The binder, a nanobody, covers a surface of aromatic, aliphatic and many acidic side chains on an Imm33 domain-containing immunity protein from Enterovibrio. All structures and binding effects described here are computed, not measured.

Target: MTQHTELNGNSSHSPILLGYVIVNKKLIDDGKSIGYFYRETPDSSEDSGWRFFTGEETQEFVDNAENFVLYSASKLAALHPAILPFLGLNAPVELEWYEDDYVLVEEA

Starting binder: QVQLQESGGGLVQAGGSLRLSCVASGRTFGLLVVVWFRQAPGKERKFVAAILGDTTEYAESVKGRFTISRDNAKNTVHLQMNSLKPEDTAVYYCHSVSYSDRRPYWGKGTQVTVSS

Folding the sequences together gives this model.
């Protein structure tokens, strides 16, 4: 395997083949950690169904569209690599940070 | 609950422009993501554009010609469609999903017909 990367237009890895994610801006701009994320069934392939949160948002914060953005799944995973093992899970699925890892939220 | 109503469709010559509007009404928390889809006769529904906050996404076939925008004061999303082509002919649907209730909302659709 050559370690010489194609740093031209192909130096990046193949993009994660997911549609956009919905993410709290603070997870991108402010260095906040992802504390909670879930996947719902999307209405199109352009939407991955994944939604990402700090886990500390108030209802008022969540209800304000200006606090959230559409974002690339691959870019988000580059910023927050710990989510990578979970991105392939089928909806519905829900995860929260507990102690030192993400755990599935059980639906009784 | 939320109700969505599209307007602005019609018949237009190729190269022309139309501006679609989607007005959300009713009480809801978290009606945040708005997506335009279109469906041509006998075809599957296709993504056109989405807006959330100050971010947008576009289907490759409409980049540079269509612009999605949001007027939060009027709870309205617009789709400005320029340089229209016959292949843009479709029923255009406004769609939204609320984070709070995780429930999709659809408009009735508005017909856009582009003649050559």
């Amino acid at each position: 395997m050559t370690q010489h990367t194609e740093l031209n237009g192909n130096s990046s890895h193949s993009p994660i083949l997911l549609g956009y994610v919905i993410v709290n801006k603070k997870l991108i701009d402010d260095g906040k950690s992802i504390g909670y994320f879930y996947r719902e069934t999307p209405d199109s392939s352009e939407d991955s169904g994944w939604r990402f949160f700090t886990g500390e948002e108030t209802q008022e914060f969540v209800d304000n569209a200006e606090n959230f953005v559409l974002y690339s799944a691959s870019k988000l995973a580059a910023l927050h690599p710990a989510i990578l093992p979970f991105l392939g899970l089928n909806a519905p699925v829900e995860l929260e940070w507990y102690e030192d890892d993400y755990v599935l939220v059980e639906e009784a | 609950q939320v109700q969505l109503q599209e307007s602005g469709g019609g018949l237009v010559q190729a190269g022309g422009s139309l501006r679609l509007s989607c007005v959300a009404s009713g009480r809801t928390f978290g009606l945040l993501v708005v997506v335009w889809f279109r469906q041509a006769p006998g075809k599957e529904r296709k993504f056109v554009a989405a807006i959330l906050g100050d971010t947008t996404e576009y289907a490759e076939s409409v980049k540079g010609r269509f612009t999605i925008s949001r007027d939060n004061a009027k709870n309205t999303v617009h789709l400005q469609m320029n340089s229209l082509k016959p292949e843009d002919t479709a029923v255009y649907y406004c769609h939204s999903v609320s984070y709070s209730d995780r429930r999709p909302y659809w408009g009735k659709g508005t017909q856009v017909t582009v003649s050559s």

Numbering is sequential along each chain and follows no antibody scheme.

Problem: Binder Asp54, in CDR2, forms a salt bridge with target Lys25, and CDR3's Tyr99 rests on target Val62 and Phe68. Does D54G/Y99L undermine what the starting design does well?

Solution: No, predicted binding improves greatly, and both substitutions are kept. Gly54 grazes target Glu66, while Leu99 meets target Ile22, Arg51 and Phe68. Leucine may fit this largely hydrophobic patch better, though either substitution could be responsible.

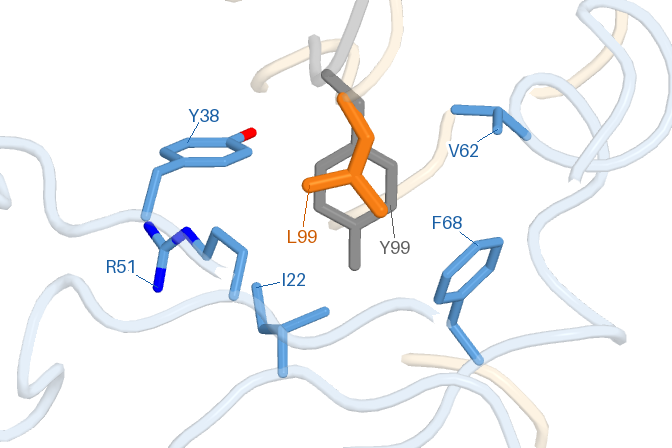
Y99L near target Ile22, Arg51 and Phe68, with the old side chain gray, the new orange and target residues blue. The close-ups each come from a single predicted structure, whose polar contacts are dashed; only those that persist from model to model count as bonds in the text.

Problem: CDR3's Ser98 has no lasting target contact. Does the S98I mutant hold on more tightly than the best design so far?

Solution: Seemingly not; its modelled grip loosens. Ile98 finds no stable partner either, so contacts do not explain the loss.

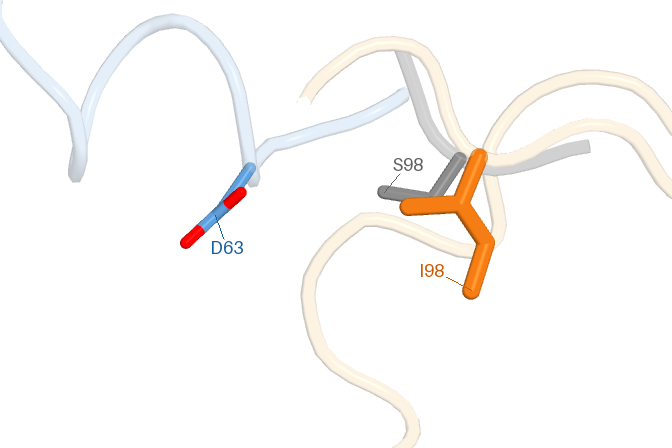
S98I near target Asp63.

Problem: CDR2's Thr55 touches target Val69 and hydrogen-bonds to Leu70's backbone. CDR3's Arg102 hydrogen-bonds to target Tyr36, leans on Tyr38 and pairs with Glu94. Would T55L/R102L help or hurt?

Solution: It is predicted to hurt badly. The mutant cannot be placed reliably on the target, perhaps because leucine supplies none of those polar bonds.

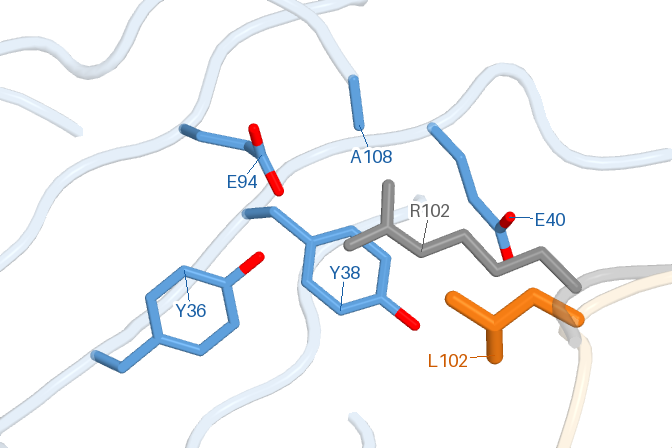
R102L, laid onto the earlier design's pose, near target Tyr36, Tyr38 and Glu94.

Problem: In CDR3, Ser100 hydrogen-bonds to target Gln59 and Asp63, while Pro104 lacks a consistent partner. Does S100R/P104K sacrifice binding strength?

Solution: No, predicted strength improves, and both substitutions carry forward. Arg100 contacts target Gln59 and forms a salt bridge with Asp63. Lys104 forms another with target Asp43 and hydrogen-bonds to Thr41's backbone. Positive charge probably suits these acidic sites.

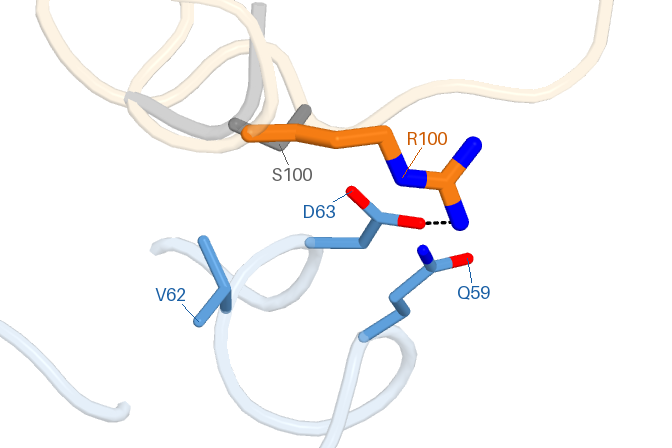
S100R near target Gln59 and Asp63.

Problem: CDR1's Leu32 touches target Ala65, and binder Thr55 engages target Val69 and Leu70. Does L32K/T55W bind less or more avidly than the best design so far?

Solution: Much less avidly, by prediction. Lys32 pairs with target Asp63, but binder Arg100 loses its own bridge there. Trp55 retains target Val69 without the bond to Leu70. Either disruption could matter.

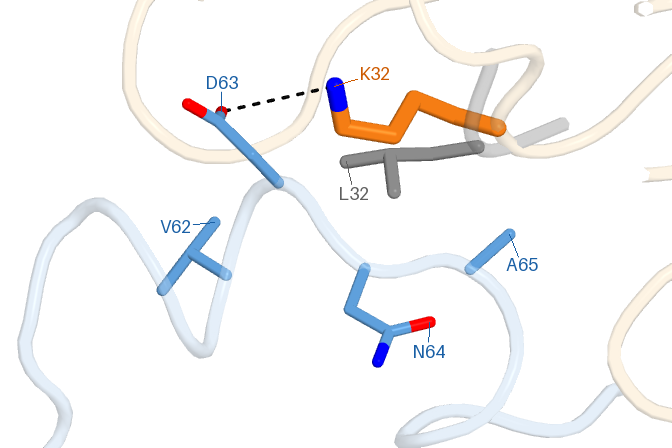
L32K near target Asp63 and Ala65.

Problem: Binder Leu32 lies against target Ala65. What is the expected affinity change for L32V?

Solution: A predicted increase, making this the best design so far. Val32 contacts target Asp63, Asn64 and Ala65, and the backbone of binder Gly30 gains a hydrogen bond to Asp63. The shorter side chain probably lets CDR1 settle closer.

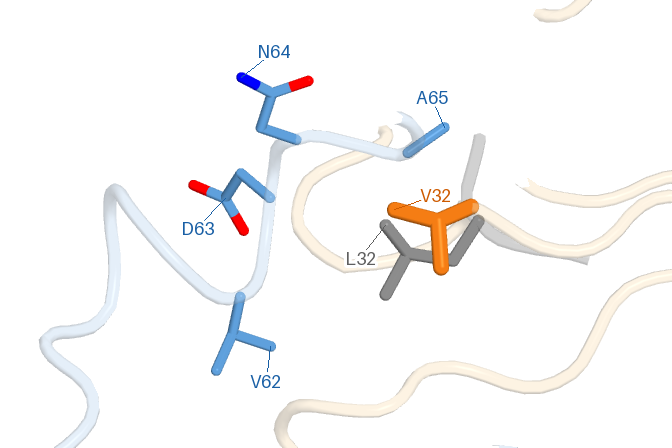
L32V near target Asp63, Asn64 and Ala65.

Problem: Binder Val32 covers target Asp63 through Ala65, while CDR2's Gly53 skims target Lys25, Glu66 and their neighbors. Does V32F/G53E undermine the best design so far?

Solution: Yes, severely, in the prediction. Phe32 reaches target Phe68 and Glu53 pairs with target Lys25, but binder Phe29 and Gly30 lose target Asp63. Bulk at either position may displace CDR1.

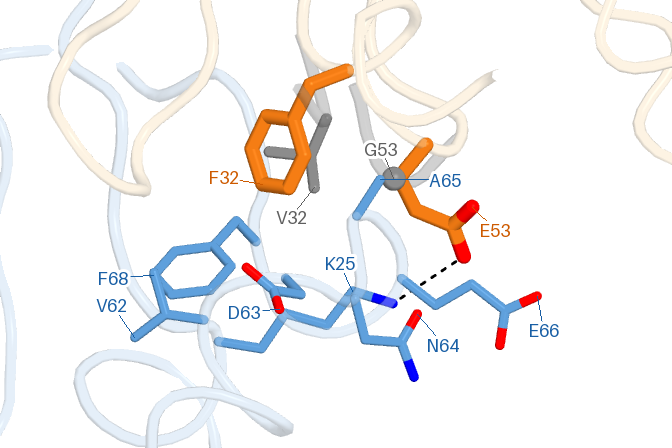
V32F/G53E near target Lys25, Asp63, Glu66 and Phe68.

Problem: Binder Thr55 bonds to target Leu70, and binder Leu99 nestles against target Ile22, Val62 and Phe68. Does T55M/L99Y hold on more tightly?

Solution: Seemingly not; its computed grip loosens sharply. Met55 lacks the backbone bond. Tyr99 adds target Arg51 and Phe53, but binder Val32 and Phe47 lose contacts. The missing bond, the larger ring or both may be responsible.

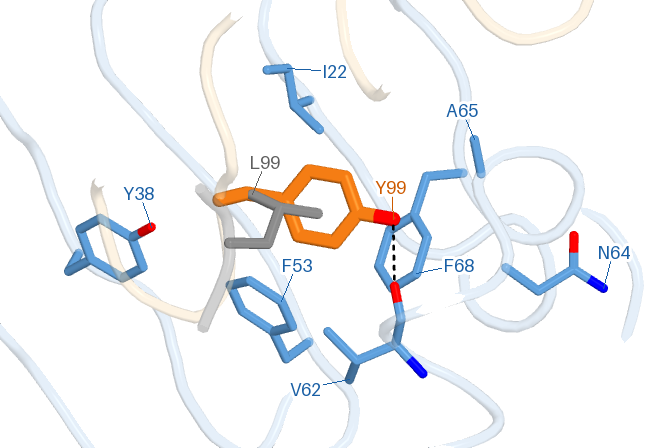
L99Y near target Ile22, Phe53, Val62 and Phe68.

Problem: Binder Arg102 engages target Tyr36, Tyr38 and Glu94. Would R102S help or hurt the interaction?

Solution: It is expected to hurt. Ser102 trades those partners for a hydrogen bond to target Glu40, and binder Gly30 and Arg100 lose their bonds to target Asp63. Arginine's reach and charge appear useful here.

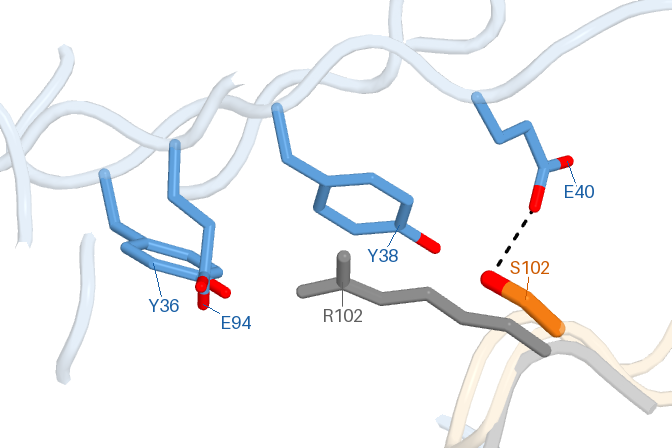
R102S near target Tyr36, Tyr38, Glu40 and Glu94.

Problem: In CDR2, Ile51 only brushes target Leu70, and Gly53 lies lightly near target Ala65 and Glu66. Does I51M/G53V sacrifice binding strength?

Solution: Yes, much predicted strength is lost. Met51 remains peripheral, while Val53 presses against target Ala65 and Glu66. Binder Leu52 loses target Ala65 and binder Gly30 its hydrogen bond, suggesting crowding, though neither substitution is isolated.

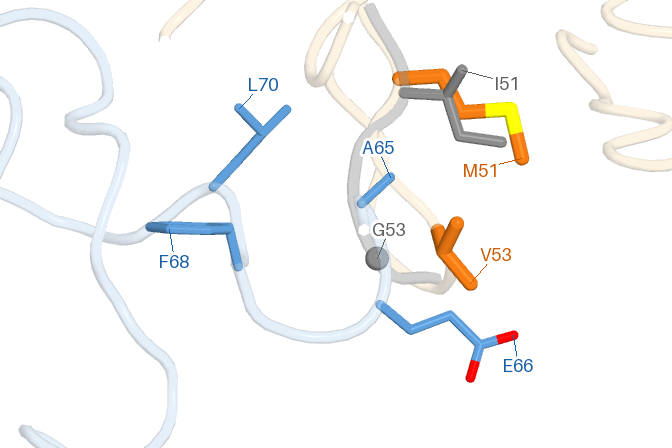
I51M/G53V near target Ala65, Glu66 and Leu70.

Problem: Binder Leu99 contacts target Ile22, Val62 and Phe68. Does the L99I mutant bind less or more avidly?

Solution: Far less avidly, as modelled. Ile99 keeps those partners and adds target Phe53, but binder Gly30 and Val32 lose target Asp63, and Val32 also loses Ala65. Branching nearer the backbone may shift how CDR1 sits.

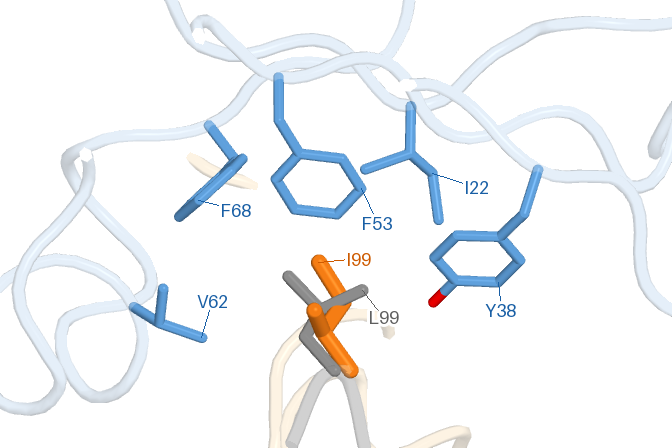
L99I near target Ile22, Phe53, Val62 and Phe68.

Problem: CDR3's His95 hydrogen-bonds to target Asp43. What is the expected affinity change for H95R?

Solution: A large predicted decrease. Arg95 forms a salt bridge with Asp43, but binder Lys104 and Trp106 no longer fit closely against that residue, and binder Phe29 leaves target Asp63. Arginine may be too long here.

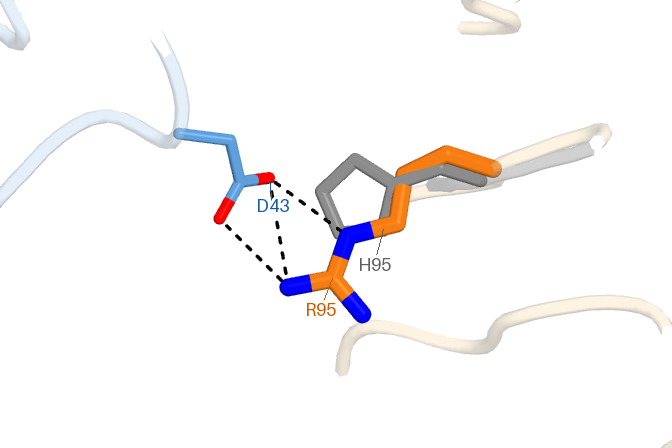
H95R near target Asp43.

Problem: Binder Val32 meets target Asp63 through Ala65, and CDR3's Val97 grazes target Glu40 and Asp43. Does V32Y/V97D undermine the best design so far?

Solution: Yes, predicted binding weakens. Tyr32 retains only target Asp63, which binder Phe29 and Gly30 lose. Asp97 pairs with target Arg51 but approaches the target's like-charged Glu40 and Asp47. A disturbed CDR1 is a plausible cause, while the aspartate's net effect is unclear.

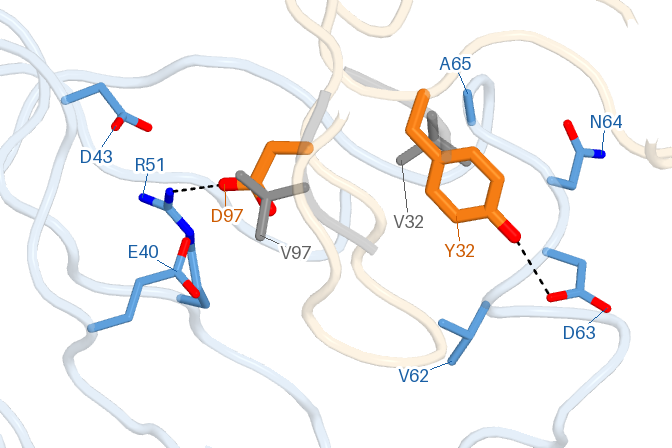
V32Y/V97D near target Glu40, Arg51 and Asp63.

Problem: CDR2's Leu52 sits among target Ile22, Ala65, Phe68, Val69 and Leu70. Does L52V hold on more tightly?

Solution: Seemingly not; its predicted grip stays similar, and leucine is retained. Val52 keeps all those partners except Ala65, while other contacts come and go. A smaller hydrophobic side chain apparently suffices.

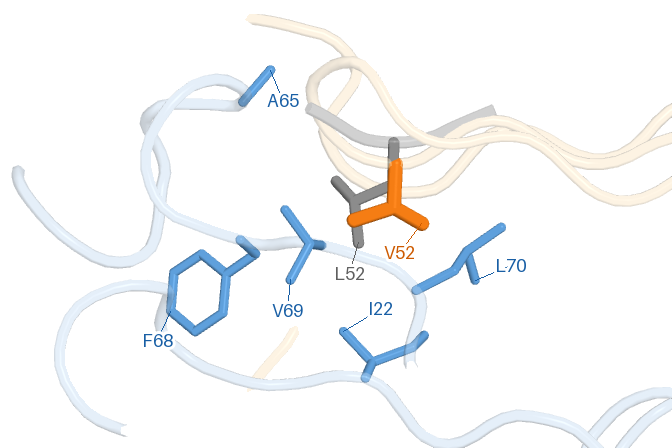
L52V near target Ile22, Ala65, Phe68, Val69 and Leu70.

Problem: Binder Gly53 skims the surface around target Glu66, and binder Arg102 holds target Tyr36, Tyr38 and Glu94. Would G53L/R102H help or hurt?

Solution: It hurts predicted binding greatly. No dependable binding geometry emerges, so explanations are tentative: leucine may crowd CDR2, and histidine may fall short of arginine's partners.

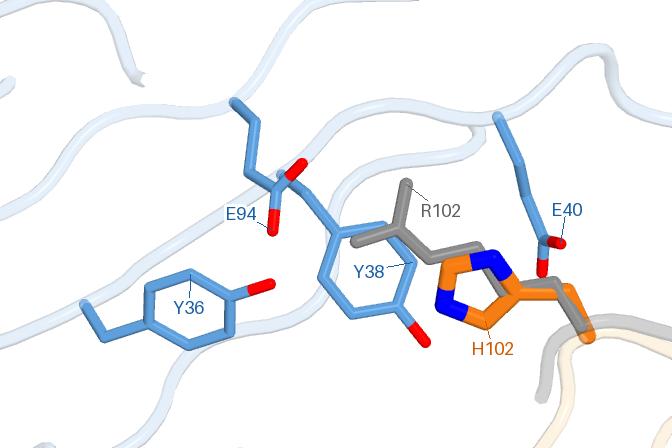
R102H near target Tyr36, Tyr38 and Glu94.

Problem: Binder Val32 rests against target Asp63, Asn64 and Ala65. Does V32Y alone sacrifice binding strength?

Solution: Yes, computed strength falls steeply. Tyr32 makes no lasting contact, and binder Gly30 loses its bond to target Asp63. The ring is probably too bulky. Because V32Y/V97D suffers less, tyrosine could account for that mutant's loss too.

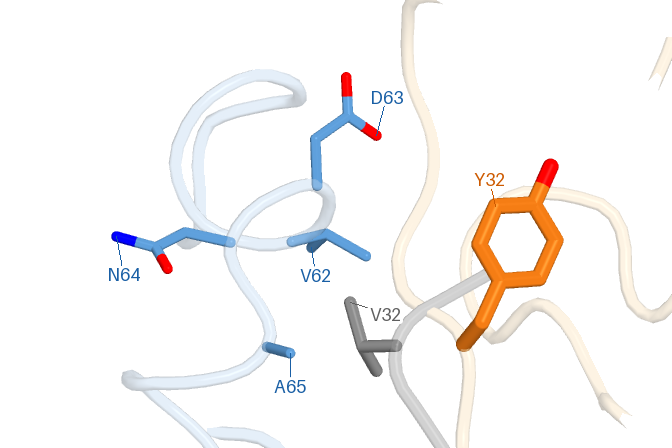
V32Y near target Asp63, Asn64 and Ala65.

The best design overall carries L32V/D54G/Y99L/S100R/P104K and is predicted to bind far better than the start: QVQLQESGGGLVQAGGSLRLSCVASGRTFGLVVVVWFRQAPGKERKFVAAILGGTTEYAESVKGRFTISRDNAKNTVHLQMNSLKPEDTAVYYCHSVSLRDRRKYWGKGTQVTVSS

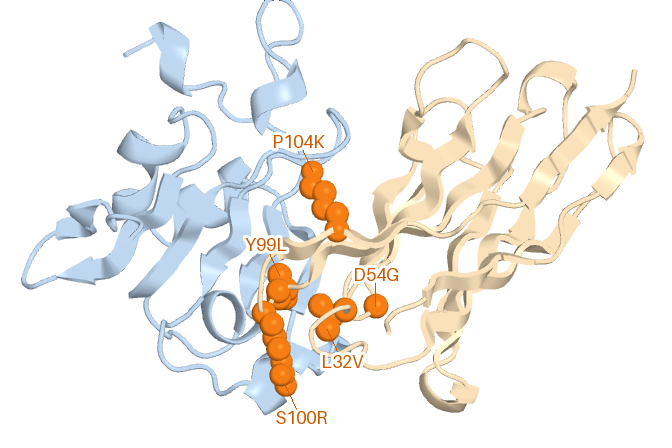
The final complex, with the target pale blue, the binder pale orange and side chains that differ from the start as orange spheres.

The predictions favor a binder that covers target Ile22 and Phe68 with aliphatic side chains: leucine at binder position 99, and leucine or valine at 52. Around these they favor positive charge, with binder Arg100, Arg102 and Lys104 facing target Asp63, Glu94 and Asp43, although Arg100 and Lys104 are only tested together. Compact Val32 appears to keep CDR1 close, and binder His95 suits target Asp43 better than arginine does. The framework's Phe37, Phe47 and Trp106 also line the interface but are never varied.

They also favor retaining binder Gly53 and hydrogen-bonding Thr55, though that evidence comes from paired substitutions. They argue against an aromatic ring at binder position 32, isoleucine at 99 and shorter side chains at 102. Even a new salt bridge can accompany a large predicted loss when neighboring contacts give way.